User: The target is a DUF5678 domain-containing protein from Bacteria candidate phyla, possibly just one domain of it: MNQREDTDIYQNVNIHHIASEGRKIYDRIKEKYIAEKGKFLAIDIESSDVFLGDSNSEAVEVAKNKYPDHVFYVVRIGYSAAERLASMAL

The starting design is a 91-residue minibinder: MKILSESKRKFVAQMLEYSIEQIAKSDLEDIKIEELPFVAGGNPEMADIIEGARIILIRKIKEKKINVKKLSEEEKEKLIQEVIKEWEEEN

Backbone model:
């Protein structure tokens, strides 16, 4: 099955909206993933589903299997700049 | 040498602009690419393209000692297009 819509899913993408909603989802769930530090999450903002991978592309590949026409927020567990600032303050 | 389609090029440019904003807001002097979240489609190839382009962006910022907080919109666009051109030349 050819997913020809992959190039079309980049049209009219609101990156700031996806990043804002994805960050909110990540902030709510990140404590569940402490043991997975260094791995990557692809986050679907419409469903709030998260998908784990050993690389950015692997996380996206796993997410694509369930949501082939979505654009995902991708974050490395335990390595975001905001997490570093919070950790240093503690 | 790979040449990005117009739609992919536009998305990569938008992601690079977002990455510049992330770097400017972080106030961290030694930002690593893995510390910057990004947006990617359901295409693993696009995730790899964005990762590669962001590596080039960070390299150029460090080598040219660019103060991303002081870039005009015109300077930002020029930097983004230079990064994409270099990505295409390297891939």
């Amino acid at each position: 099955m050819n997913q020809r819509e992959d190039t079309d899913i980049y049209q009219n993408v609101n990156i700031h909206h996806i990043a804002s909603e994805g960050r909110k989802i990540y902030d709510r769930i990140k404590e569940k993933y402490i043991a997975e530090k260094g791995k990557f999450l692809a986050i679907d903002i419409e469903s709030s589903d998260v998908f784990l991978g050993d690389s950015n592309s692997e996380a996206v590949e796993v997410a694509k299997n369930k949501y082939p026409d979505h654009v995902f927020y991708v974050v490395r567990i335990g390595y975001s700049a905001a997490e570093r600032l919070a950790s240093m303050a503690l | 040498m790979k040449i990005l389609s117009e739609s992919k090029r536009k998305f990569v440019a938008q992601m690079l602009e977002y990455s510049i904003e992330q770097i400017a807001k972080s106030d961290l002097e030694d930002i690593k690419i893995e510390e910057l979240p990004f947006v990617a489609g359901g295409n693993p190839e696009m995730a790899d393209i964005i990762e590669g382009a962001r590596i080039i962006l960070i390299r150029k910022i460090k080598e040219k000692k660019i103060n991303v907080k002081k870039l005009s919109e015109e300077e930002k666009e020029k930097l983004i297009q230079e990064v994409i051109k270099e990505w295409e030349e390297e891939n």

How does it sit on the target?

Expert: A short binder strand, F38 to A40, pairs with the target's strand through backbone hydrogen bonds to V74 and F72. The binder's first helix gathers F11, Q14, M15 and Y18 around target I15, while its second helix rests against target S57. In the binder loop before the strand, L28 lies on a target helix, E34 and E35 form salt bridges with target R76 and R84, and P37 covers target Y73 and V75.

These structures, and every gain, loss or tie discussed here, are computed rather than measured.

User: Call the best design so far the incumbent. Relative to it, is the binder mutant F11L predicted to be tighter or looser?

Expert: F11 rests against target Y10, V13 and I15. The mutant is predicted to be looser. Leucine keeps only Y10, and new contacts elsewhere do not compensate, which suggests that spanning this patch takes an aromatic ring.

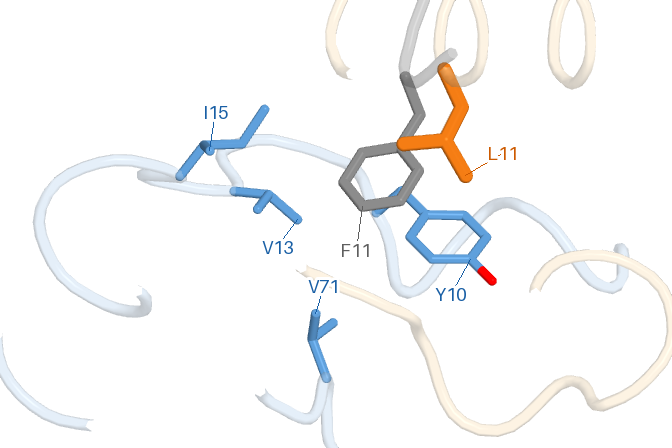
F11L is shown with the old side chain in gray, the new one in orange, and target Y10, V13 and I15 in blue. Only one of the repeated predictions is pictured each time, with dashes for its possible hydrogen bonds; the text follows the consensus of the predictions, so the two can differ.

User: Is S7K expected to keep, gain or lose binding?

Expert: S7, in the first helix, only grazes target T7 and Y10. The mutant is expected to keep its binding. Lysine lies against target T7 and forms a salt bridge with D8, but binder E34 loses its bridge to target R76, possibly cancelling the benefit.

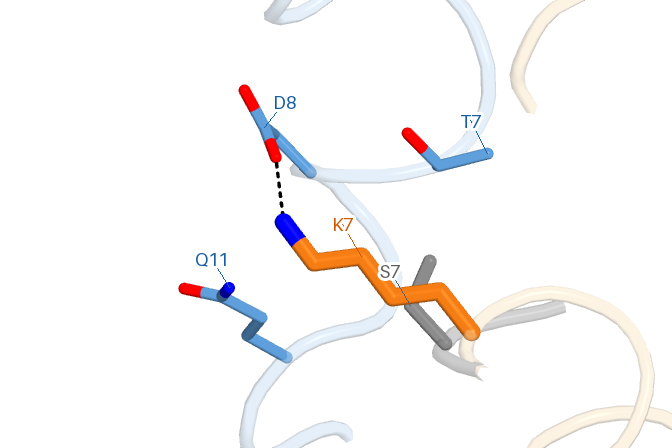
S7K is shown with target T7, D8 and Q11.

User: Does S7R gain or lose predicted affinity?

Expert: It replaces the same lightly engaged serine, and predicted affinity is unchanged. Arginine also pairs with target D8. That charge pair alone seems worth little, perhaps because both partners must give up favorable contact with water.

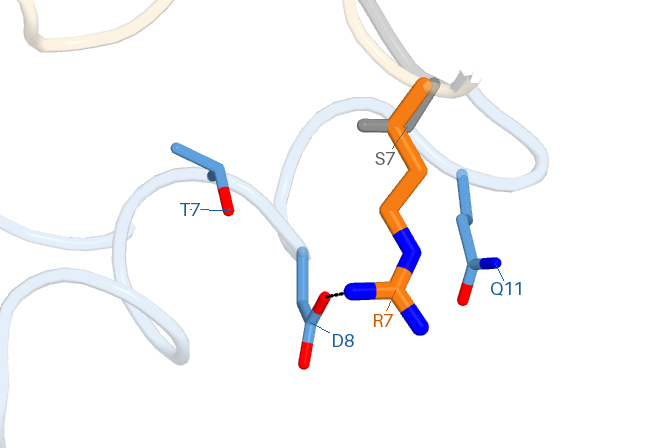
S7R is shown with target T7, D8 and Q11.

User: Does S26N leave modelled binding intact?

Expert: The binder's loop residue S26 just brushes target L85. Modelled binding is essentially untouched. Asparagine makes the same glancing contact, so exchanging these small polar side chains probably offers the target nothing new.

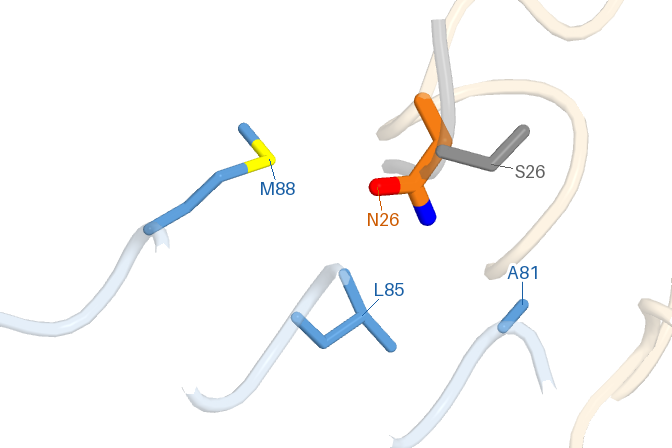
S26N is shown with target A81, L85 and M88.

User: Rank G42S against the incumbent: which is predicted to bind more strongly?

Expert: G42, just past the binder's strand, shares a backbone hydrogen bond with target H70. The two look equivalent in the predictions. Serine keeps that bond, touches target P68 and D69, and hydrogen-bonds to the P68 backbone. A small side chain apparently fits, though its extra contacts bring no advantage.

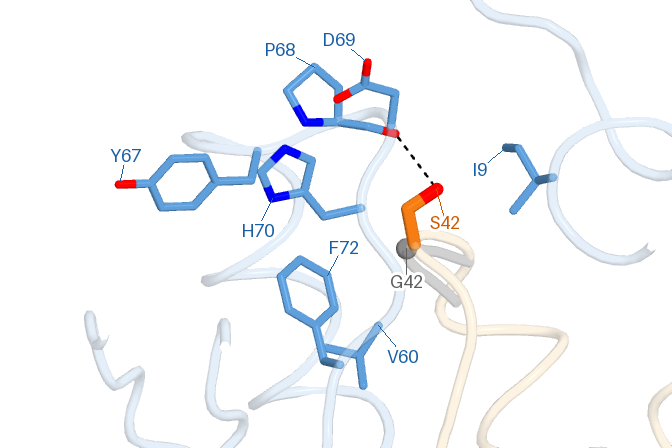
G42S is shown with target P68, D69 and H70.

User: Is L28Y+N43Y computed to be a tighter or a looser binder?

Expert: Binder L28 lies on target A81, R84 and L85, while binder N43 skims target D6, Y10, V60 and K64. Computed affinity matches the incumbent's. Y28 finds no stable partner, whereas Y43 settles against target D6 and K64. A loss and a gain may cancel, but neither mutation is tested alone.

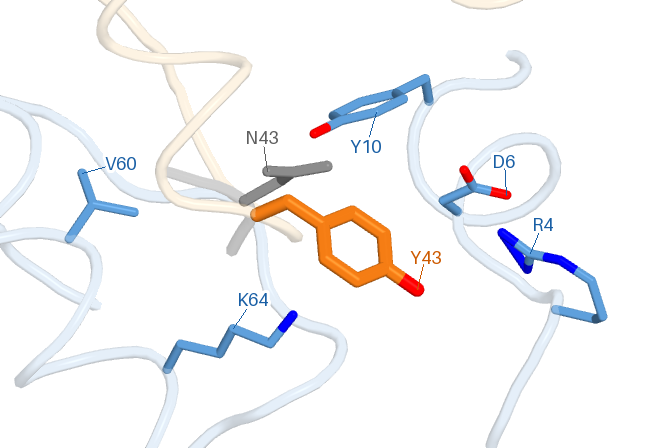
N43Y is shown with target D6, Y10, V60 and K64.

User: Should A40V be expected to keep, gain or lose binding?

Expert: A40 holds target F72 through a backbone hydrogen bond. The mutant is expected to gain binding and becomes the incumbent. Valine preserves the bond and reaches target V60. Its branched side chain favors strand geometry, so it plausibly steadies the pairing while filling a small hydrophobic space.

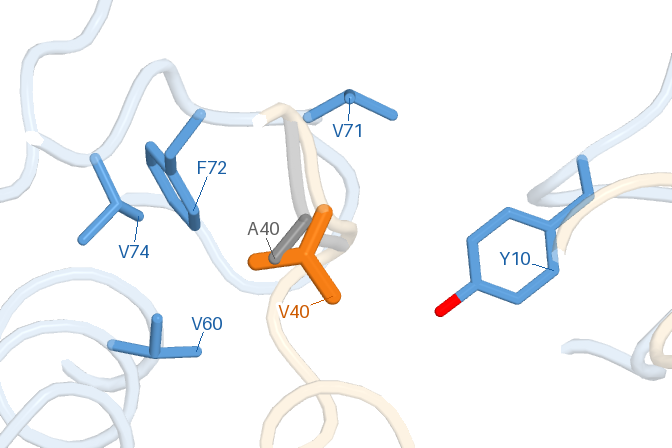
A40V is shown with target V60, F72 and V74.

User: Tell me whether V40Y gains or loses predicted affinity.

Expert: V40 touches target V60 and bonds to the F72 backbone. The mutant loses predicted affinity. Tyrosine retains both interactions, but others disappear, including binder Y18 against target H16 and the hydrogen bond from binder D48 to target S57. The bulky ring may shift how both helices sit.

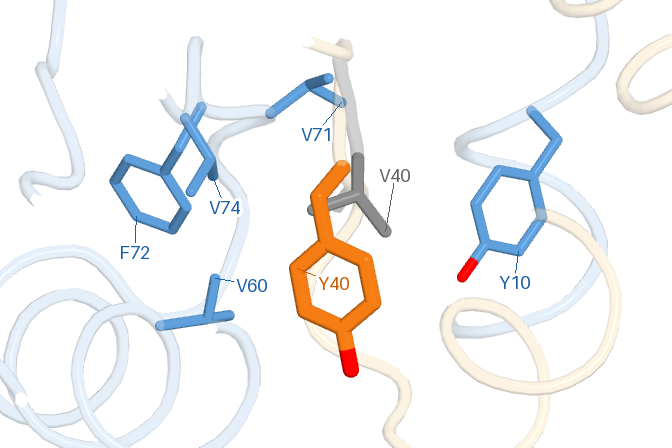
V40Y is shown with target V60, F72 and V74.

User: Does L28V leave binding intact in the predictions?

Expert: In this incumbent, L28 meets target A81, R84 and M88. Predicted binding is essentially intact. The shorter valine hardly reaches A81 and R84, suggesting that leucine's packing here contributes little.

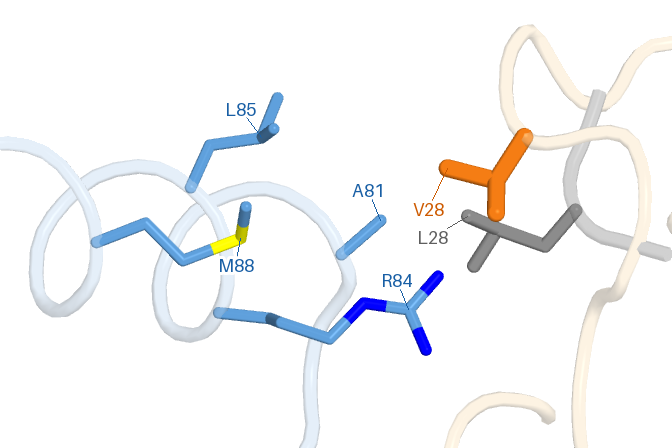
L28V is shown with target A81, R84, L85 and M88.

User: Which is modelled as stronger, S26Y or the incumbent?

Expert: S26 now has no consistent target contact. The two are modelled as equivalent. Tyrosine spreads over target A81, A82 and L85, yet covering more of this helix does not help, and the contacts do not explain why.

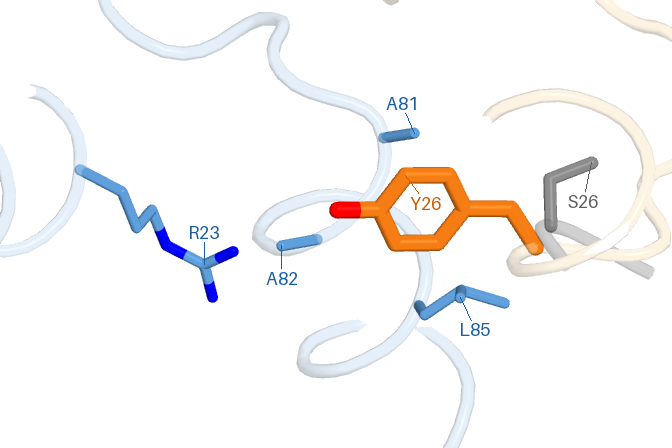
S26Y is shown with target A81, A82 and L85.

User: Is P37V predicted to bind more tightly or more loosely?

Expert: P37 leads into the binder's strand and nestles against target Y73 and V75. The prediction is looser binding. Valine keeps only Y73, and binder E35 slips off target Y79. Proline's ring probably both fits this surface and holds the neighboring backbone in place.

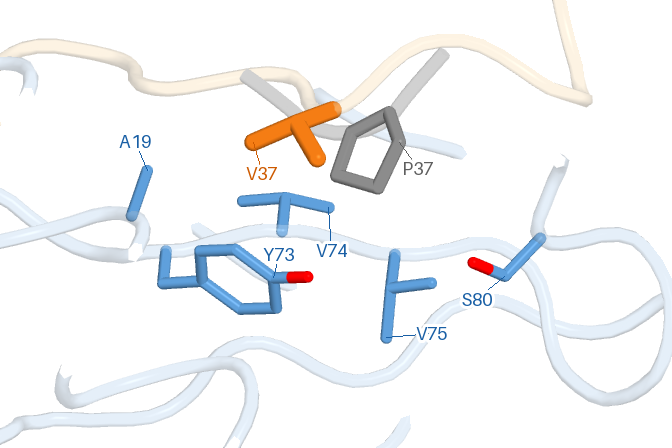
P37V is shown with target Y73, V74 and V75.

User: What is expected of V40I: binding kept, gained or lost?

Expert: V40 sits against target V60 and pairs with F72. The mutant is expected to lose binding, although isoleucine keeps both and adds target V74. With alanine and tyrosine also trailing valine, the likeliest reading is a space with room for about a valine.

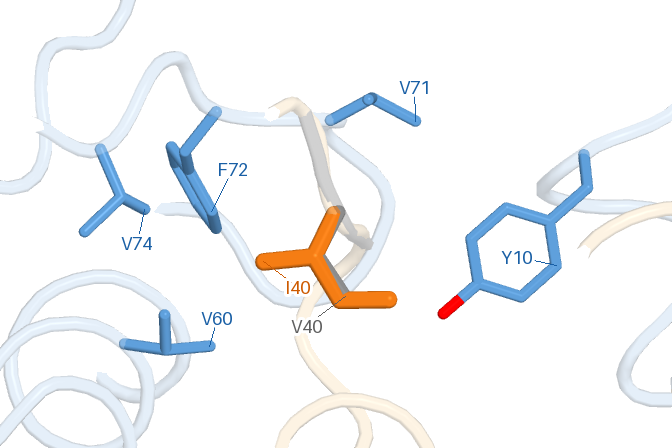
V40I is shown with target V60, F72 and V74.

User: Does F11Y gain or lose computed affinity?

Expert: F11 still spans target Y10, V13 and I15. The mutant gains computed affinity, so F11Y joins A40V in the incumbent. Tyrosine contacts target Y10 and I15, retaining the ring that leucine lacks. No new hydrogen bond to the target appears, and the contacts leave its advantage over phenylalanine unexplained.

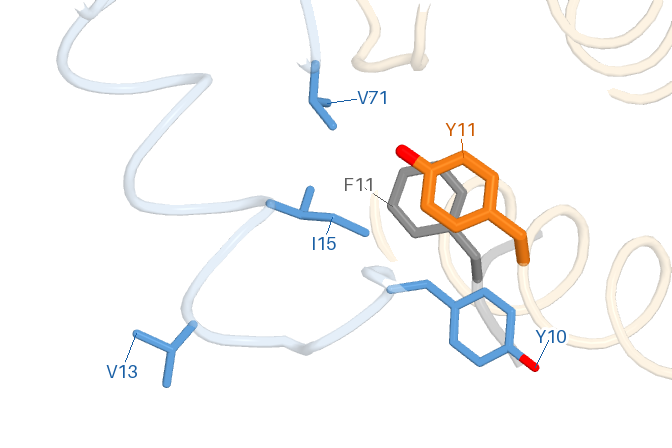
F11Y is shown with target Y10, V13 and I15.

User: Does S7K+K65G leave predicted binding intact?

Expert: Binder S7 now grazes target D8, and binder K65, in a loop, has no lasting target contact. Predicted binding improves, and both mutations are carried forward. K7 bridges to target E5 and D8 and, along with binder K8, touches target T7. G65 stays off the interface, and binder G42 loses its bond to target H70. S7K alone is neutral in the starting design and K65G is not tested separately, so neither can take the credit.

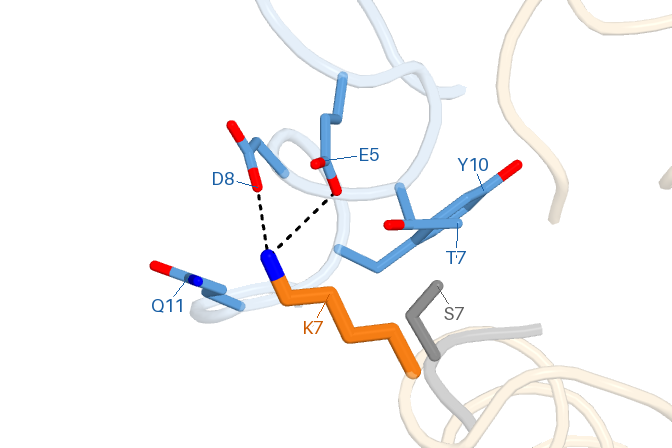
S7K is shown with target E5, T7 and D8.

User: Rank G42W against the incumbent for predicted binding.

Expert: G42 now sits loosely near target V60, K64, H70 and F72. The incumbent is predicted to bind far more strongly. Tryptophan brushes these and others, including target I9 and Y10, without settling against any, and binder K8 leaves target T7. Since serine is tolerated earlier, bulk is the likely problem.

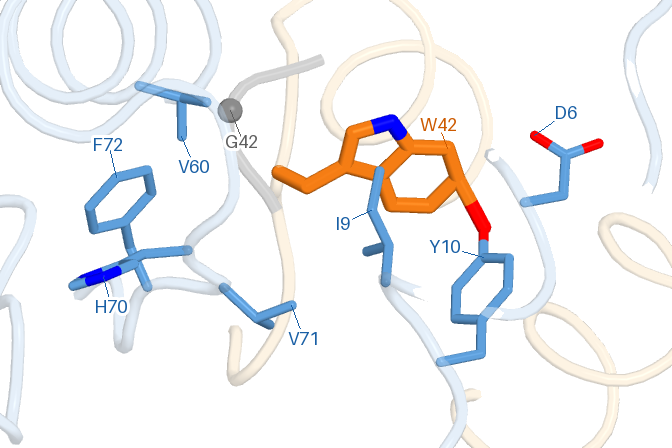
G42W is shown with target I9, Y10, V60, H70 and F72.

User: Is F38I modelled as tighter or looser?

Expert: F38 lies against target N56 and V74 and bonds to the V74 backbone. The mutant is modelled as tighter and becomes the incumbent. Isoleucine has the same partners, so the contacts alone give no explanation. As with valine at binder position 40, branching next to the backbone may favor the strand's shape.

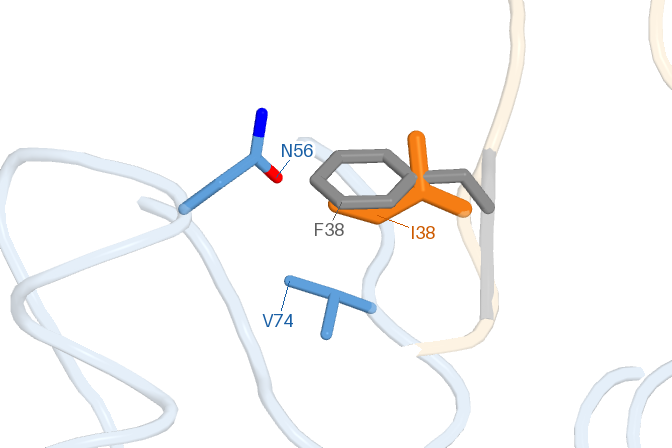
F38I is shown with target N56 and V74.

User: Is D30N+E35V expected to keep, gain or lose binding?

Expert: Both binder loop residues form salt bridges with target R84, and E35 also touches target Y79. The mutant is expected to keep its binding. N30 only skims target L85 and L90, V35 retains Y79, and both bridges vanish. They may be worth little, or their loss may be offset as binder K32 moves away from the like-charged R84.

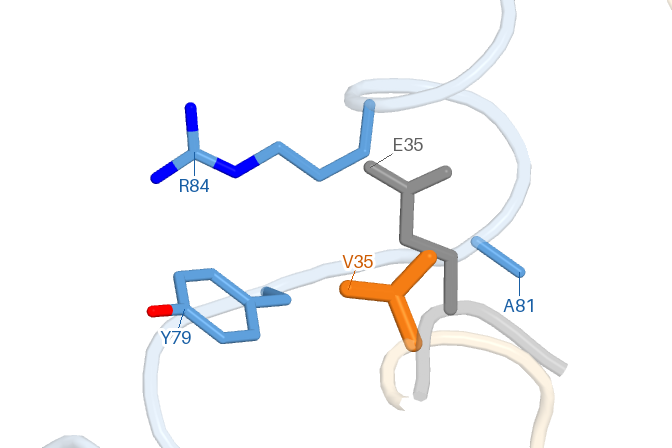
E35V is shown with target Y79, A81 and R84.

User: Tell me whether E35D gains or loses predicted affinity.

Expert: E35 lies along target Y79 and R84 and pairs with the arginine's charge. Predicted affinity is unchanged. Aspartate keeps the bridge and the Y79 contact but no longer packs along R84, so side-chain length seems unimportant here.

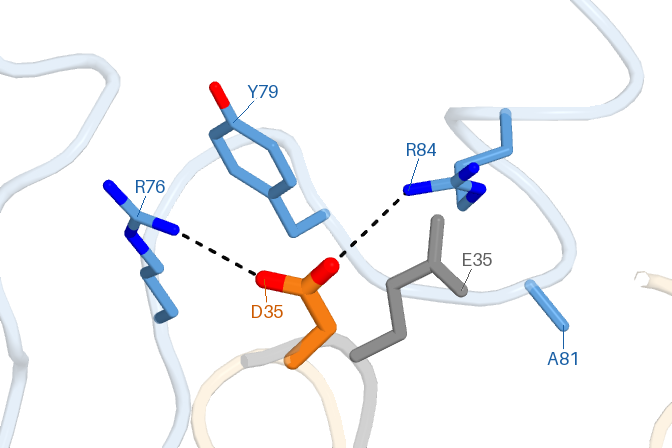
E35D is shown with target R76, Y79 and R84.

User: Does L28I+E51Q leave computed binding intact?

Expert: Binder L28 rests on target A81, R84 and L85, while E51, in the binder's second helix, scarcely reaches target N56. Computed binding is essentially untouched. I28 keeps R84 and L85, and Q51 stays marginal. Both are conservative mutations at apparently forgiving positions.

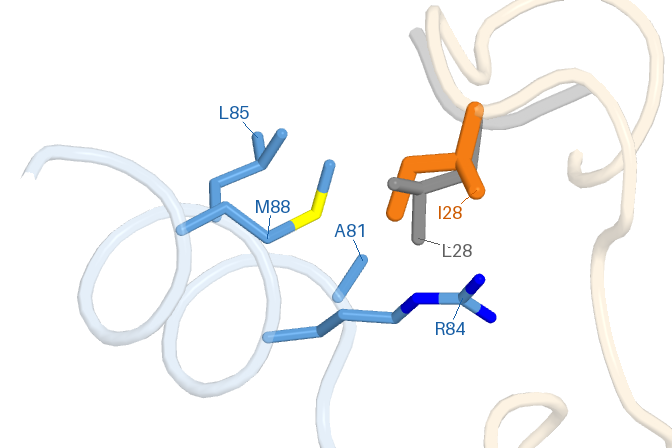
L28I is shown with target A81, R84 and L85.

User: Which design comes out best overall?

Expert: The incumbent carrying S7K+F11Y+F38I+A40V+K65G. It is predicted to bind far better than the starting design, and its interface is modelled with confidence.

Its sequence is: MKILSEKKRKYVAQMLEYSIEQIAKSDLEDIKIEELPIVVGGNPEMADIIEGARIILIRKIKEKGINVKKLSEEEKEKLIQEVIKEWEEEN

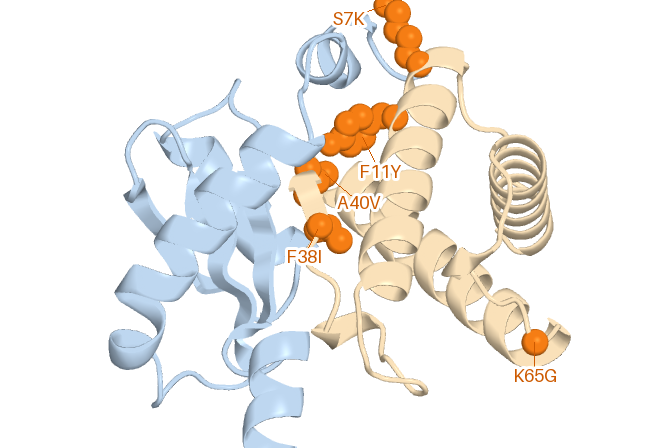
The final complex is shown with the target in pale blue, the binder in pale orange, and side chains that differ from the start as orange spheres.

User: What does this target want from a binder?

Expert: The predictions favor a short strand paired with target F72 and V74, entered through proline at binder position 37 and carrying compact, branched hydrophobic residues: isoleucine at 38 and valine at 40. They also favor an aromatic ring at binder position 11 against target Y10 and I15, with tyrosine the best of those tried. Binder M15, Y18 and V39 complete the cluster around I15, though no mutation tests them. Lysine at binder position 7 complements target D8, but shows a benefit only in the mutant that also has glycine at 65.

The predictions argue against leucine at binder position 11, valine at 37, anything larger than valine at 40, and especially tryptophan's bulk at 42, where glycine or serine fits. The mutations tried at binder loop positions 26, 28, 30 and 35 make little difference, even when contacts come or go. A close fit along the strand and around target Y10 and I15 appears to matter more than simply touching more of the target.